A methionine on a strand of the archaeal aspartate carbamoyltransferase regulatory chain meets both a helix and a strand of the 64-residue minibinder considered here.

Target sequence: MPLVVEKIENGTVIDHIPAGLGLKVLEILKIDRTYGARVALMMNVPSKKIGKKDIVKVEGKQLDEKAVNRIALVAPNATLNIIRKANVVEKKVVQLPKELLGVSKCPNPQCITNLEPIETIFRMENSKSSKYRCGFCEMAFEANELLL

Starting binder: QSEEEENERLAKRVLKILRKIYGDNPKINMYFPEEPVEIDYKDDDGDGWIRPRFVVFIDLRPPQ

Here is the predicted structure of the unmutated complex.
């Protein structure tokens, strides 16, 4: 019998995740044992757009801005398909924002934001770069370093 | 090495990681579809049918 991935009434399908990063996307969404809904991971999908991709499907959860920004750090250019009443009501491509407020810890262990309960701020170094500069210690990091 | 062997190794690694995150209590089911799988939307790369190497369902709903 063919496998049927059950269609969801409400939720989000995150498409165009580079293959292998689907688990990391699931992790950064902070979905834990108490989430109370269903999640699907579809892995190593052939993709004409990026060669090979993962897809994460999350029932029920509406992703807030911080979650979307965390996805962007792992999988820039991933596509979010917002589903309501079993229909795609919005489709948007995740983009790295110019400013990251409270999204991740600073990778510099000596940064004051790791020593005190201070919300982190990272600013994109320039519009052509995936590098962010910490607003406190002034060190620069690649986007993929910010969720390590 | 065959693609099937690589998929099995990846699947075992994925399952180990998911059990570390969620433990053994939630239902975690893994499938290796031999036929295309329909998705909720028309994929930009295709017609709403995908060919995943494997699919993992994680059911985190409370018991009835």
């Amino acid at each position: 019998m063919p496998l049927v991935v059950e269609k969801i009434e409400n939720g989000t399908v995150i498409d165009h995740i580079p293959a292998g990063l689907g688990l990391k996307v699931l992790e950064i969404l902070k979905i834990d044992r108490t989430y109370g809904a269903r999640v699907a991971l579809m892995m190593n999908v052939p993709s004409k757009k990026i060669g090979k991709k993962d897809i994460v499907k999350v029932e029920g959860k509406q992703l807030d801005e911080k979650a979307v920004n965390r996805i962007a750090l792992v999988a820039p250019n991933a596509t979010l398909n917002i589903i309501r009443k079993a229909n795609v009501v919005e489709k948007k491509v995740v983009q790295l924002p110019k400013e990251l407020l409270g999204v991740s810890k600073c990778p510099n262990p000596q940064c004051i934001t790791n020593l005190e309960p201070i919300e982190t701020i990272f600013r994109m170094e320039n519009s052509k770069s995936s590098k962010y500069r910490c607003g406190f210690c002034e060190m620069a990091f690649e986007a993929n370093e910010l969720l390590l | 090495q065959s693609e099937e062997e690589e998929n099995e190794r990846l699947a075992k690694r994925v399952l180990k990681i998911l059990r570390k995150i969620y433990g053994d209590n939630p239902k975690i089911n893994m499938y290796f579809p031999e036929e295309p799988v329909e998705i909720d939307y028309k994929d930009d790369d295709g017609d709403g049918w995908i060919r995943p190497r494997f699919v993992v369902f994680i059911d985190l709903r409370p018991p009835q």

All structures here, and all verdicts on whether a mutation strengthens, weakens or preserves binding, are computed rather than measured. Each mutant is made from the baseline, the best binder so far, and compared with it.

The binder's loop residue Arg51 only grazes target Asn44, Val45 and Pro46. Is the effect of methionine in place of Arg51 on affinity positive, negative, or null?

Prediction: Null, so the baseline stands. Methionine brushes the same residues, suggesting that the charge contributes little.

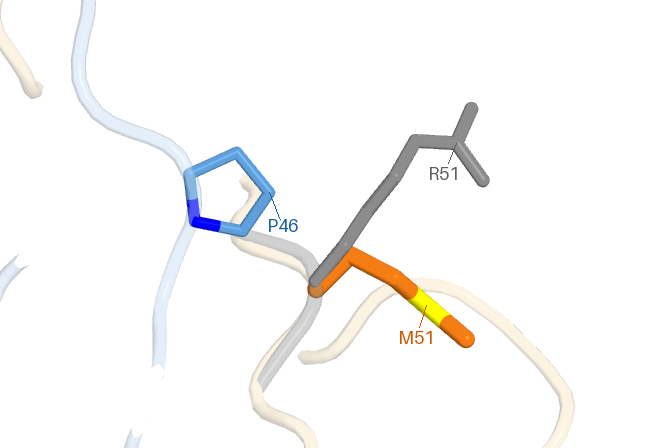
Methionine in place of Arg51 near target Pro46, with the old side chain gray, the new one orange and target residues blue. In every panel, a dashed line is a polar contact in that particular model; a bond that most other predictions lack is treated as absent in the text.

Ile58, on the binder's second strand, rests against target Val39 and shares a backbone hydrogen bond with it. Assume asparagine is put in place of Ile58. Is binding predicted to drop?

Prediction: Yes, sharply, and isoleucine stays. The backbone bond survives, but the packing disappears, as do some contacts elsewhere. A polar amide probably makes a poor partner for valine.

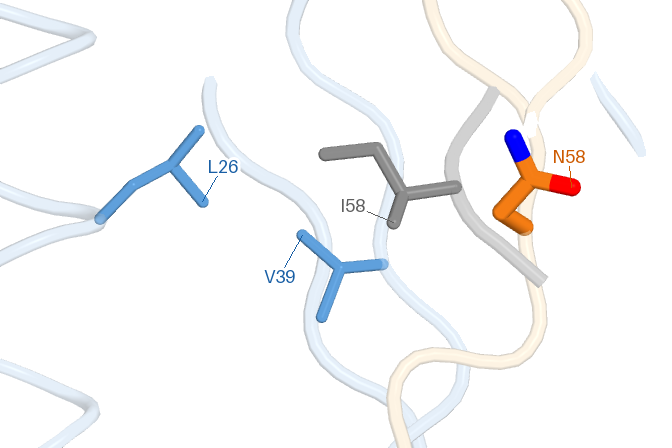
Asparagine in place of Ile58, with target Leu26 and Val39.

The binder's loop residue Val37 touches target Val5. Is it true that leucine in place of Val37 leaves binding unaffected?

Prediction: Yes, computed binding is essentially unchanged, and the mutation is set aside. Leucine reaches target Leu3 as well as Val5, but the added hydrophobic contact brings no evident benefit.

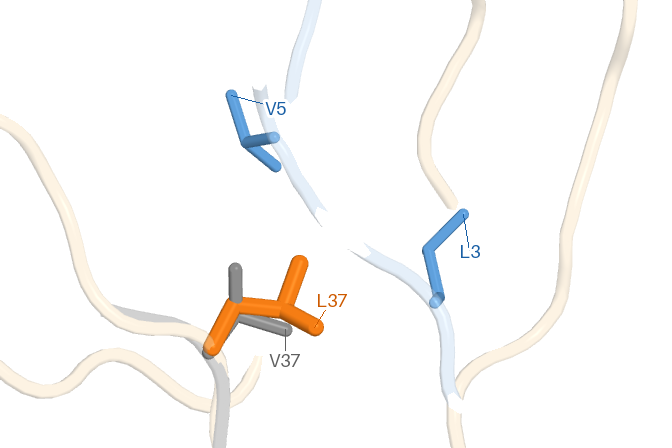
Leucine in place of Val37, with target Leu3 and Val5.

Phe54, on the binder's second strand, meets target Met43 through both side-chain packing and a backbone hydrogen bond. With aspartate in place of Phe54, should we expect improvement?

Prediction: No, expect a large decline. The mutant has no reliable placement on the target and is discarded. Burying a carboxylate against methionine is likely costly, and aspartate also tends to destabilize strands.

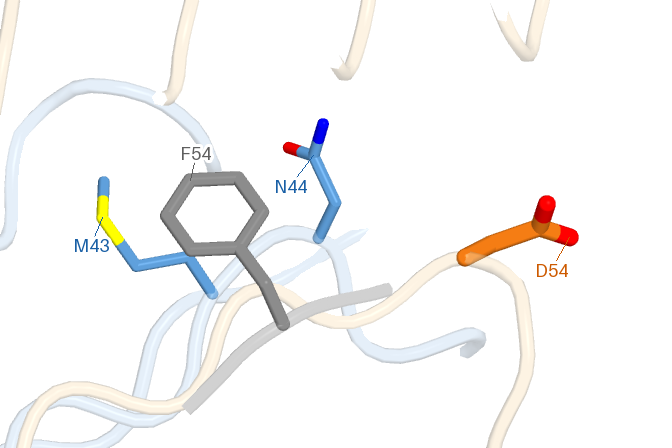
Aspartate in place of Phe54, overlaid on the baseline's pose, with target Met43 and Asn44.

In the binder's loop, Asp40 touches target Lys7 and Ile83, bonds to the Ile8 backbone and forms a salt bridge with Lys57. Binder Ile50 lies against target Met42, Val45 and Ile55. Is a mutant with tryptophan in place of both Asp40 and Ile50 at least as good as the baseline?

Prediction: Yes, it matches the baseline without replacing it. Trp40 trades the polar bonds for packing against target Glu6 and Lys7, while Trp50 keeps isoleucine's partners. Gains and losses may cancel.

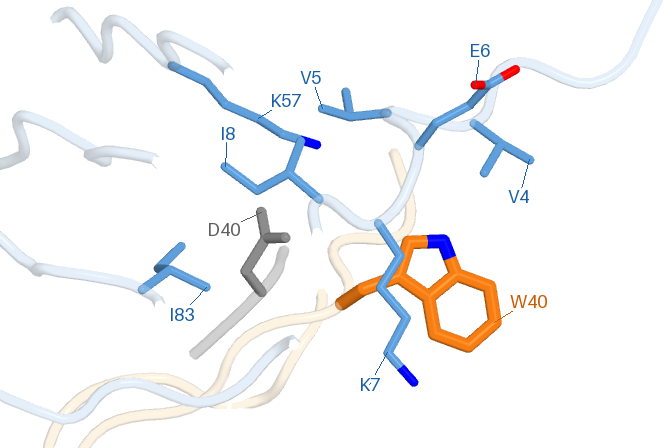
Tryptophan in place of Asp40, with target Glu6, Lys7, Ile8, Lys57 and Ile83.

The binder's loop residue Asp45 sits against target Ser47 and Lys48. Does glutamate in place of Asp45 have a positive, negative, or null effect on affinity?

Prediction: Positive, and this mutant becomes the baseline. Glu45 hydrogen-bonds to target His16, Ser47 and Lys48, touches Lys49 and forms a salt bridge with Lys53. The extra methylene apparently carries the carboxylate to partners that aspartate cannot reach.

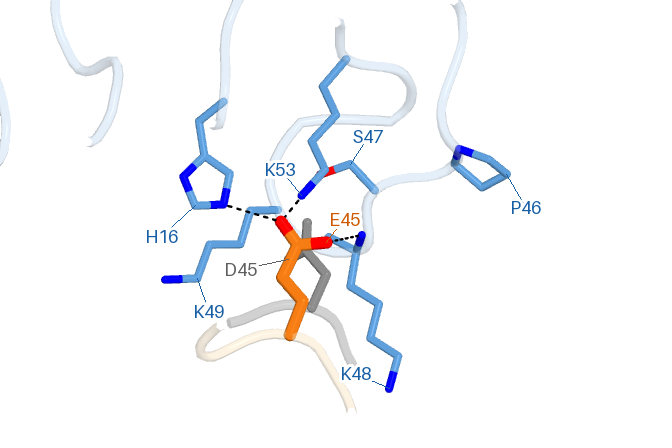
Glutamate in place of Asp45, with target His16, Ser47, Lys48, Lys49 and Lys53.

In the same binder loop, Asp43 pairs with target Lys53 while lying near the like-charged Asp15, and Pro52 touches target Met42. Assume leucine in place of Asp43 and phenylalanine in place of Pro52. Is binding predicted to drop?

Prediction: Yes, steeply, and neither is kept. Leu43 touches target Val13, and Phe52 meets target Met42 and Val45, while binder Ile50 loses Met42. The missing salt bridge, the loss of proline's rigidity or crowding could each be responsible.

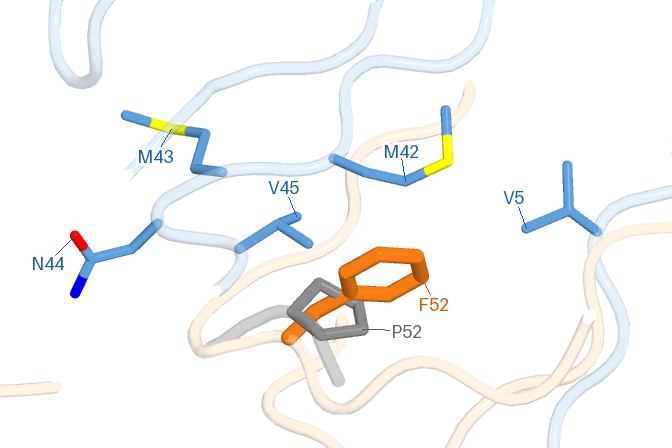
Phenylalanine in place of Pro52, with target Met42 and Val45.

The binder's loop residue Asp44 forms a salt bridge with target Lys49. Is it true that valine in place of Asp44 leaves binding unaffected?

Prediction: Yes, modelled binding stays about level, and aspartate remains. Valine merely skims target Lys91. The lost bridge may be worth little because water competes for exposed charges.

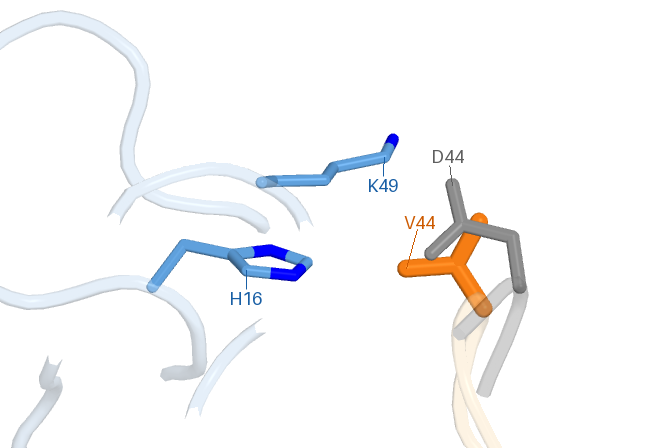
Valine in place of Asp44, with target His16 and Lys49.

Phe57, on the binder's second strand, nestles against target Leu3, Val5 and Ala40. If we introduce asparagine in place of Phe57, should the binder improve?

Prediction: No, expect no meaningful change, so the baseline holds. Asn57 gives up that packing but hydrogen-bonds to the backbone of target Val4, which may compensate.

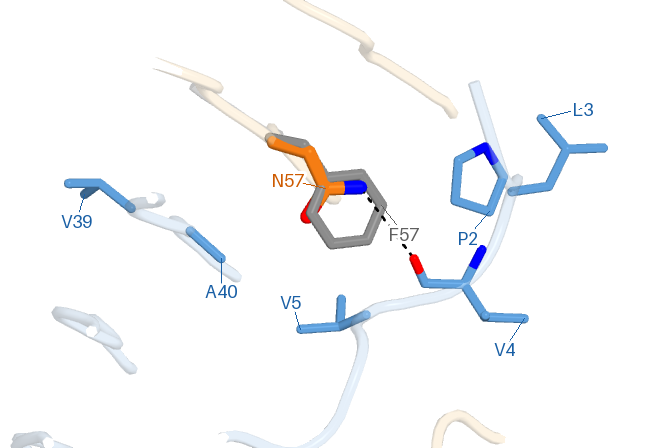
Asparagine in place of Phe57, with target Leu3, Val4, Val5 and Ala40.

We need a binder at least as good as the baseline, whose Asp44 pairs with target Lys49. Does glutamate in place of Asp44 clear that bar?

Prediction: Yes, it draws about even, though it is not adopted. Glu44 finds no lasting partner on the target, further suggesting that this salt bridge is dispensable.

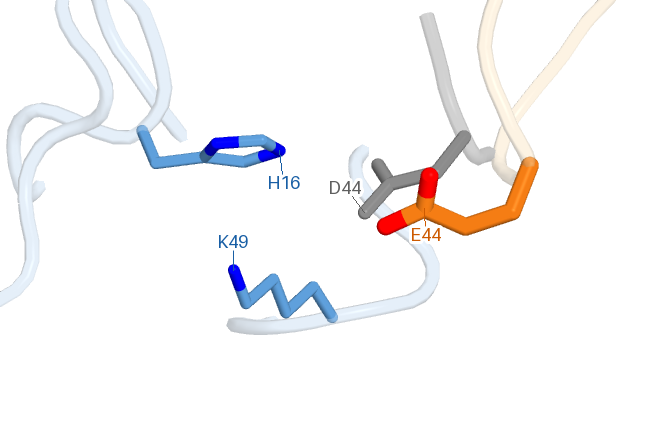
Glutamate in place of Asp44, with target His16 and Lys49.

The binder's loop residue Tyr41 touches target Val13, Asn81 and Val88 and hydrogen-bonds to Asp15, while binder Phe54 leans on target Met43. Is the joint effect of aspartate in place of Tyr41 and leucine in place of Phe54 positive, negative, or null?

Prediction: Positive, and both enter the baseline. Asp41 has no persistent target contact, whereas Leu54 preserves the packing and backbone bond with Met43. In the binder's helix, Val14 gains target Met43, and Ile21 and Tyr22 gain target Lys30. The smaller leucine may let the helix settle closer, but neither mutation can be credited alone.

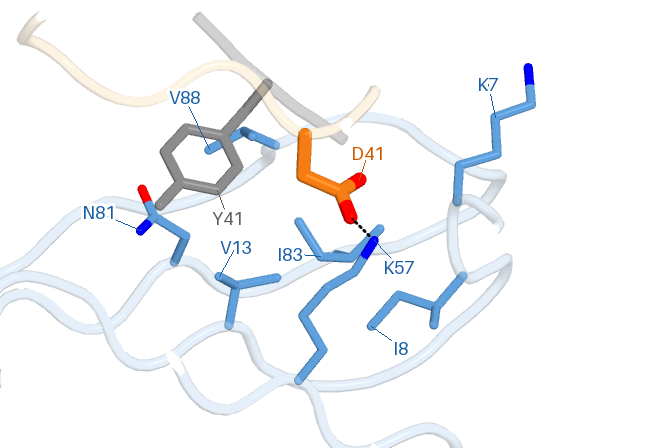
Aspartate in place of Tyr41, with target Val13, Asn81 and Val88.

Leu60, in the binder's tail, touches target Gly36 and Ala37 and shares a backbone bond with the latter. Assume glutamate in place of Leu60. Is binding predicted to drop?

Prediction: No, it is expected to stay level, and leucine is retained. Glu60 keeps the backbone bond and adds a salt bridge to target Lys30, perhaps offset by lost packing between binder Ile58 and target Val39.

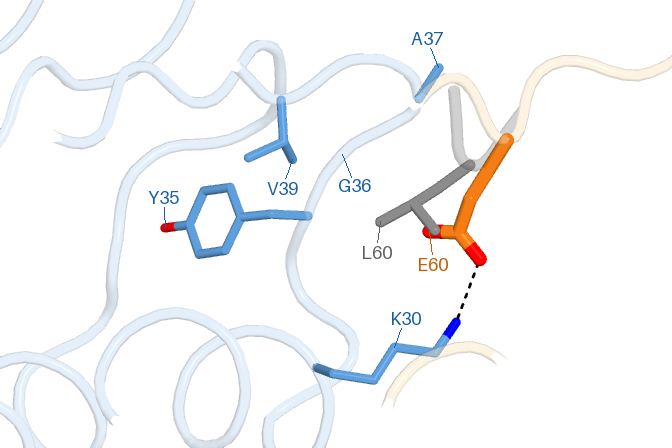
Glutamate in place of Leu60, with target Lys30, Gly36, Ala37 and Val39.

Binder Leu54 contacts target Met43, and the tail's Arg61 touches target Ala37 and the like-charged Arg38. Is it true that tryptophan in place of Leu54, with histidine in place of Arg61, leaves binding unaffected?

Prediction: No, computed binding drops, and both are rejected. Trp54 keeps Met43 and adds target Asn44, while His61 scarcely reaches target Arg33. The binder's helix loses its recently gained packing against Met43 and Lys30, so tryptophan may push it away, although histidine could share the blame.

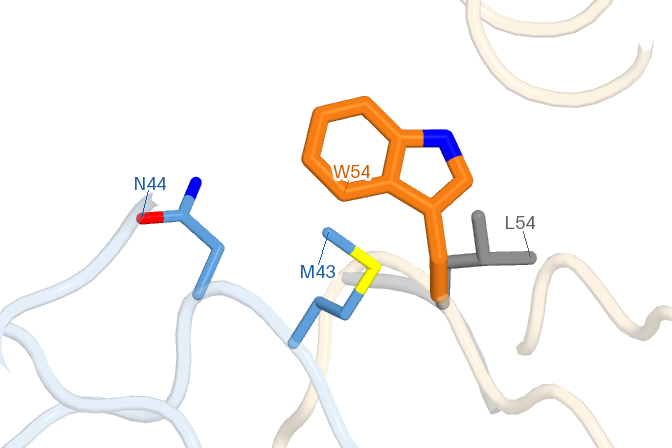
Tryptophan in place of Leu54, with target Met43 and Asn44.

Binder Leu60 still lies against target Gly36 and Ala37. With alanine in place of Leu60, should we expect improvement?

Prediction: No, expect little difference, and the baseline is unchanged. Alanine sheds the packing but keeps the backbone bond to Ala37. As with glutamate, the side chain seems to matter little.

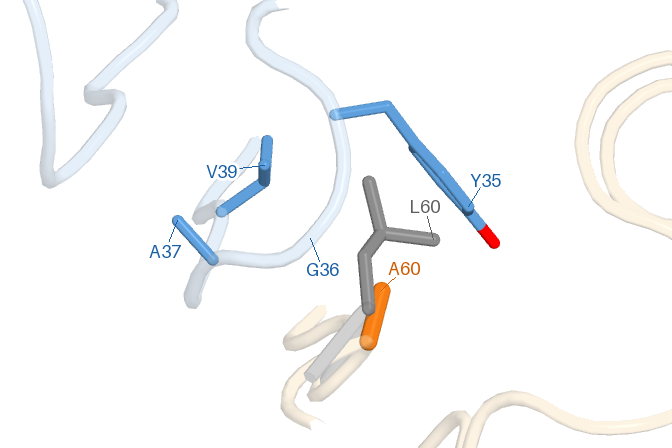
Alanine in place of Leu60, with target Gly36 and Ala37.

Binder Val37 now touches target Leu3, and binder Arg61 adjoins target Ala37 and Arg38. Does tryptophan in place of Val37, with tyrosine in place of Arg61, at least equal the baseline?

Prediction: No, it falls short and is dropped. Trp37 covers target Leu3 and Val5, and Tyr61 touches target Gly36 and Ala37, but the binder's helix loses its packing against target Lys30. That loss may outweigh any relief of charge repulsion, though the two mutations' effects cannot be separated.

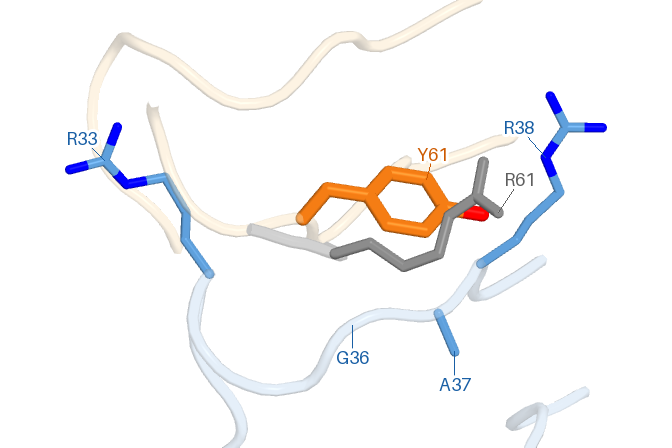
Tyrosine in place of Arg61, with target Gly36, Ala37 and Arg38.

Binder Glu45 bonds with target His16, Ser47, Lys48 and Lys53, while binder Phe57 contacts target Leu3, Val5 and Ala40. Is the effect of tyrosine in place of both Glu45 and Phe57 positive, negative, or null?

Prediction: Negative, so neither is carried forward. Tyr45 touches target Pro46 and Ser47 and bonds to the Pro46 backbone, while Tyr57 keeps Val5 and Ala40 but loses Leu3. Losing glutamate's polar network is a plausible cause, although Tyr57 may contribute.

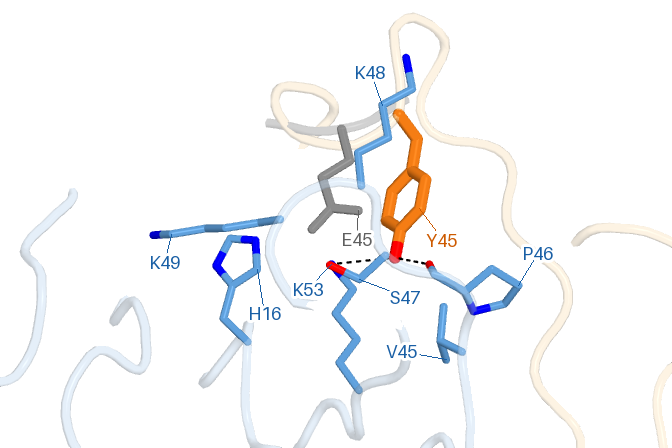
Tyrosine in place of Glu45, with target His16, Pro46, Ser47, Lys48 and Lys53.

The best design overall carries glutamate in place of Asp45, aspartate in place of Tyr41 and leucine in place of Phe54. It is predicted to bind better than the starting binder, with a confidently modelled interface.

Final binder: QSEEEENERLAKRVLKILRKIYGDNPKINMYFPEEPVEIDDKDDEGDGWIRPRLVVFIDLRPPQ

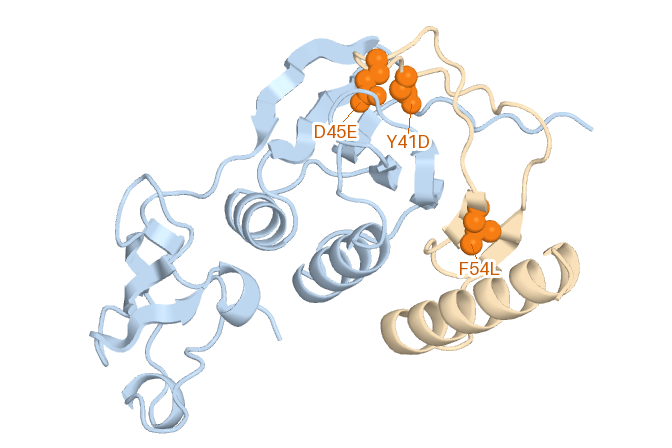
The final complex, with the target pale blue, the binder pale orange and side chains that differ from the start as orange spheres.

The predictions favor a binder strand whose backbone pairs with target Val39, Leu41 and Met43, beside a helix that covers target Leu23 and reaches Met43 and Lys30. On that strand they favor hydrophobic side chains at positions 54 and 58, leucine and isoleucine in the best design. In the binder's loop they favor glutamate at 45, long enough to engage target His16 and Lys53. Binder positions 37, 44, 51, 57 and 60 tolerate the single mutations tried, and the best design does without a ring at 41.

The predictions argue most clearly against aspartate at binder position 54 and asparagine at 58. On the less specific evidence of paired mutations, they also discourage replacing Asp43 and Pro52 together, putting tryptophan at 54 or tyrosine at 45, and exchanging Arg61 for an aromatic residue.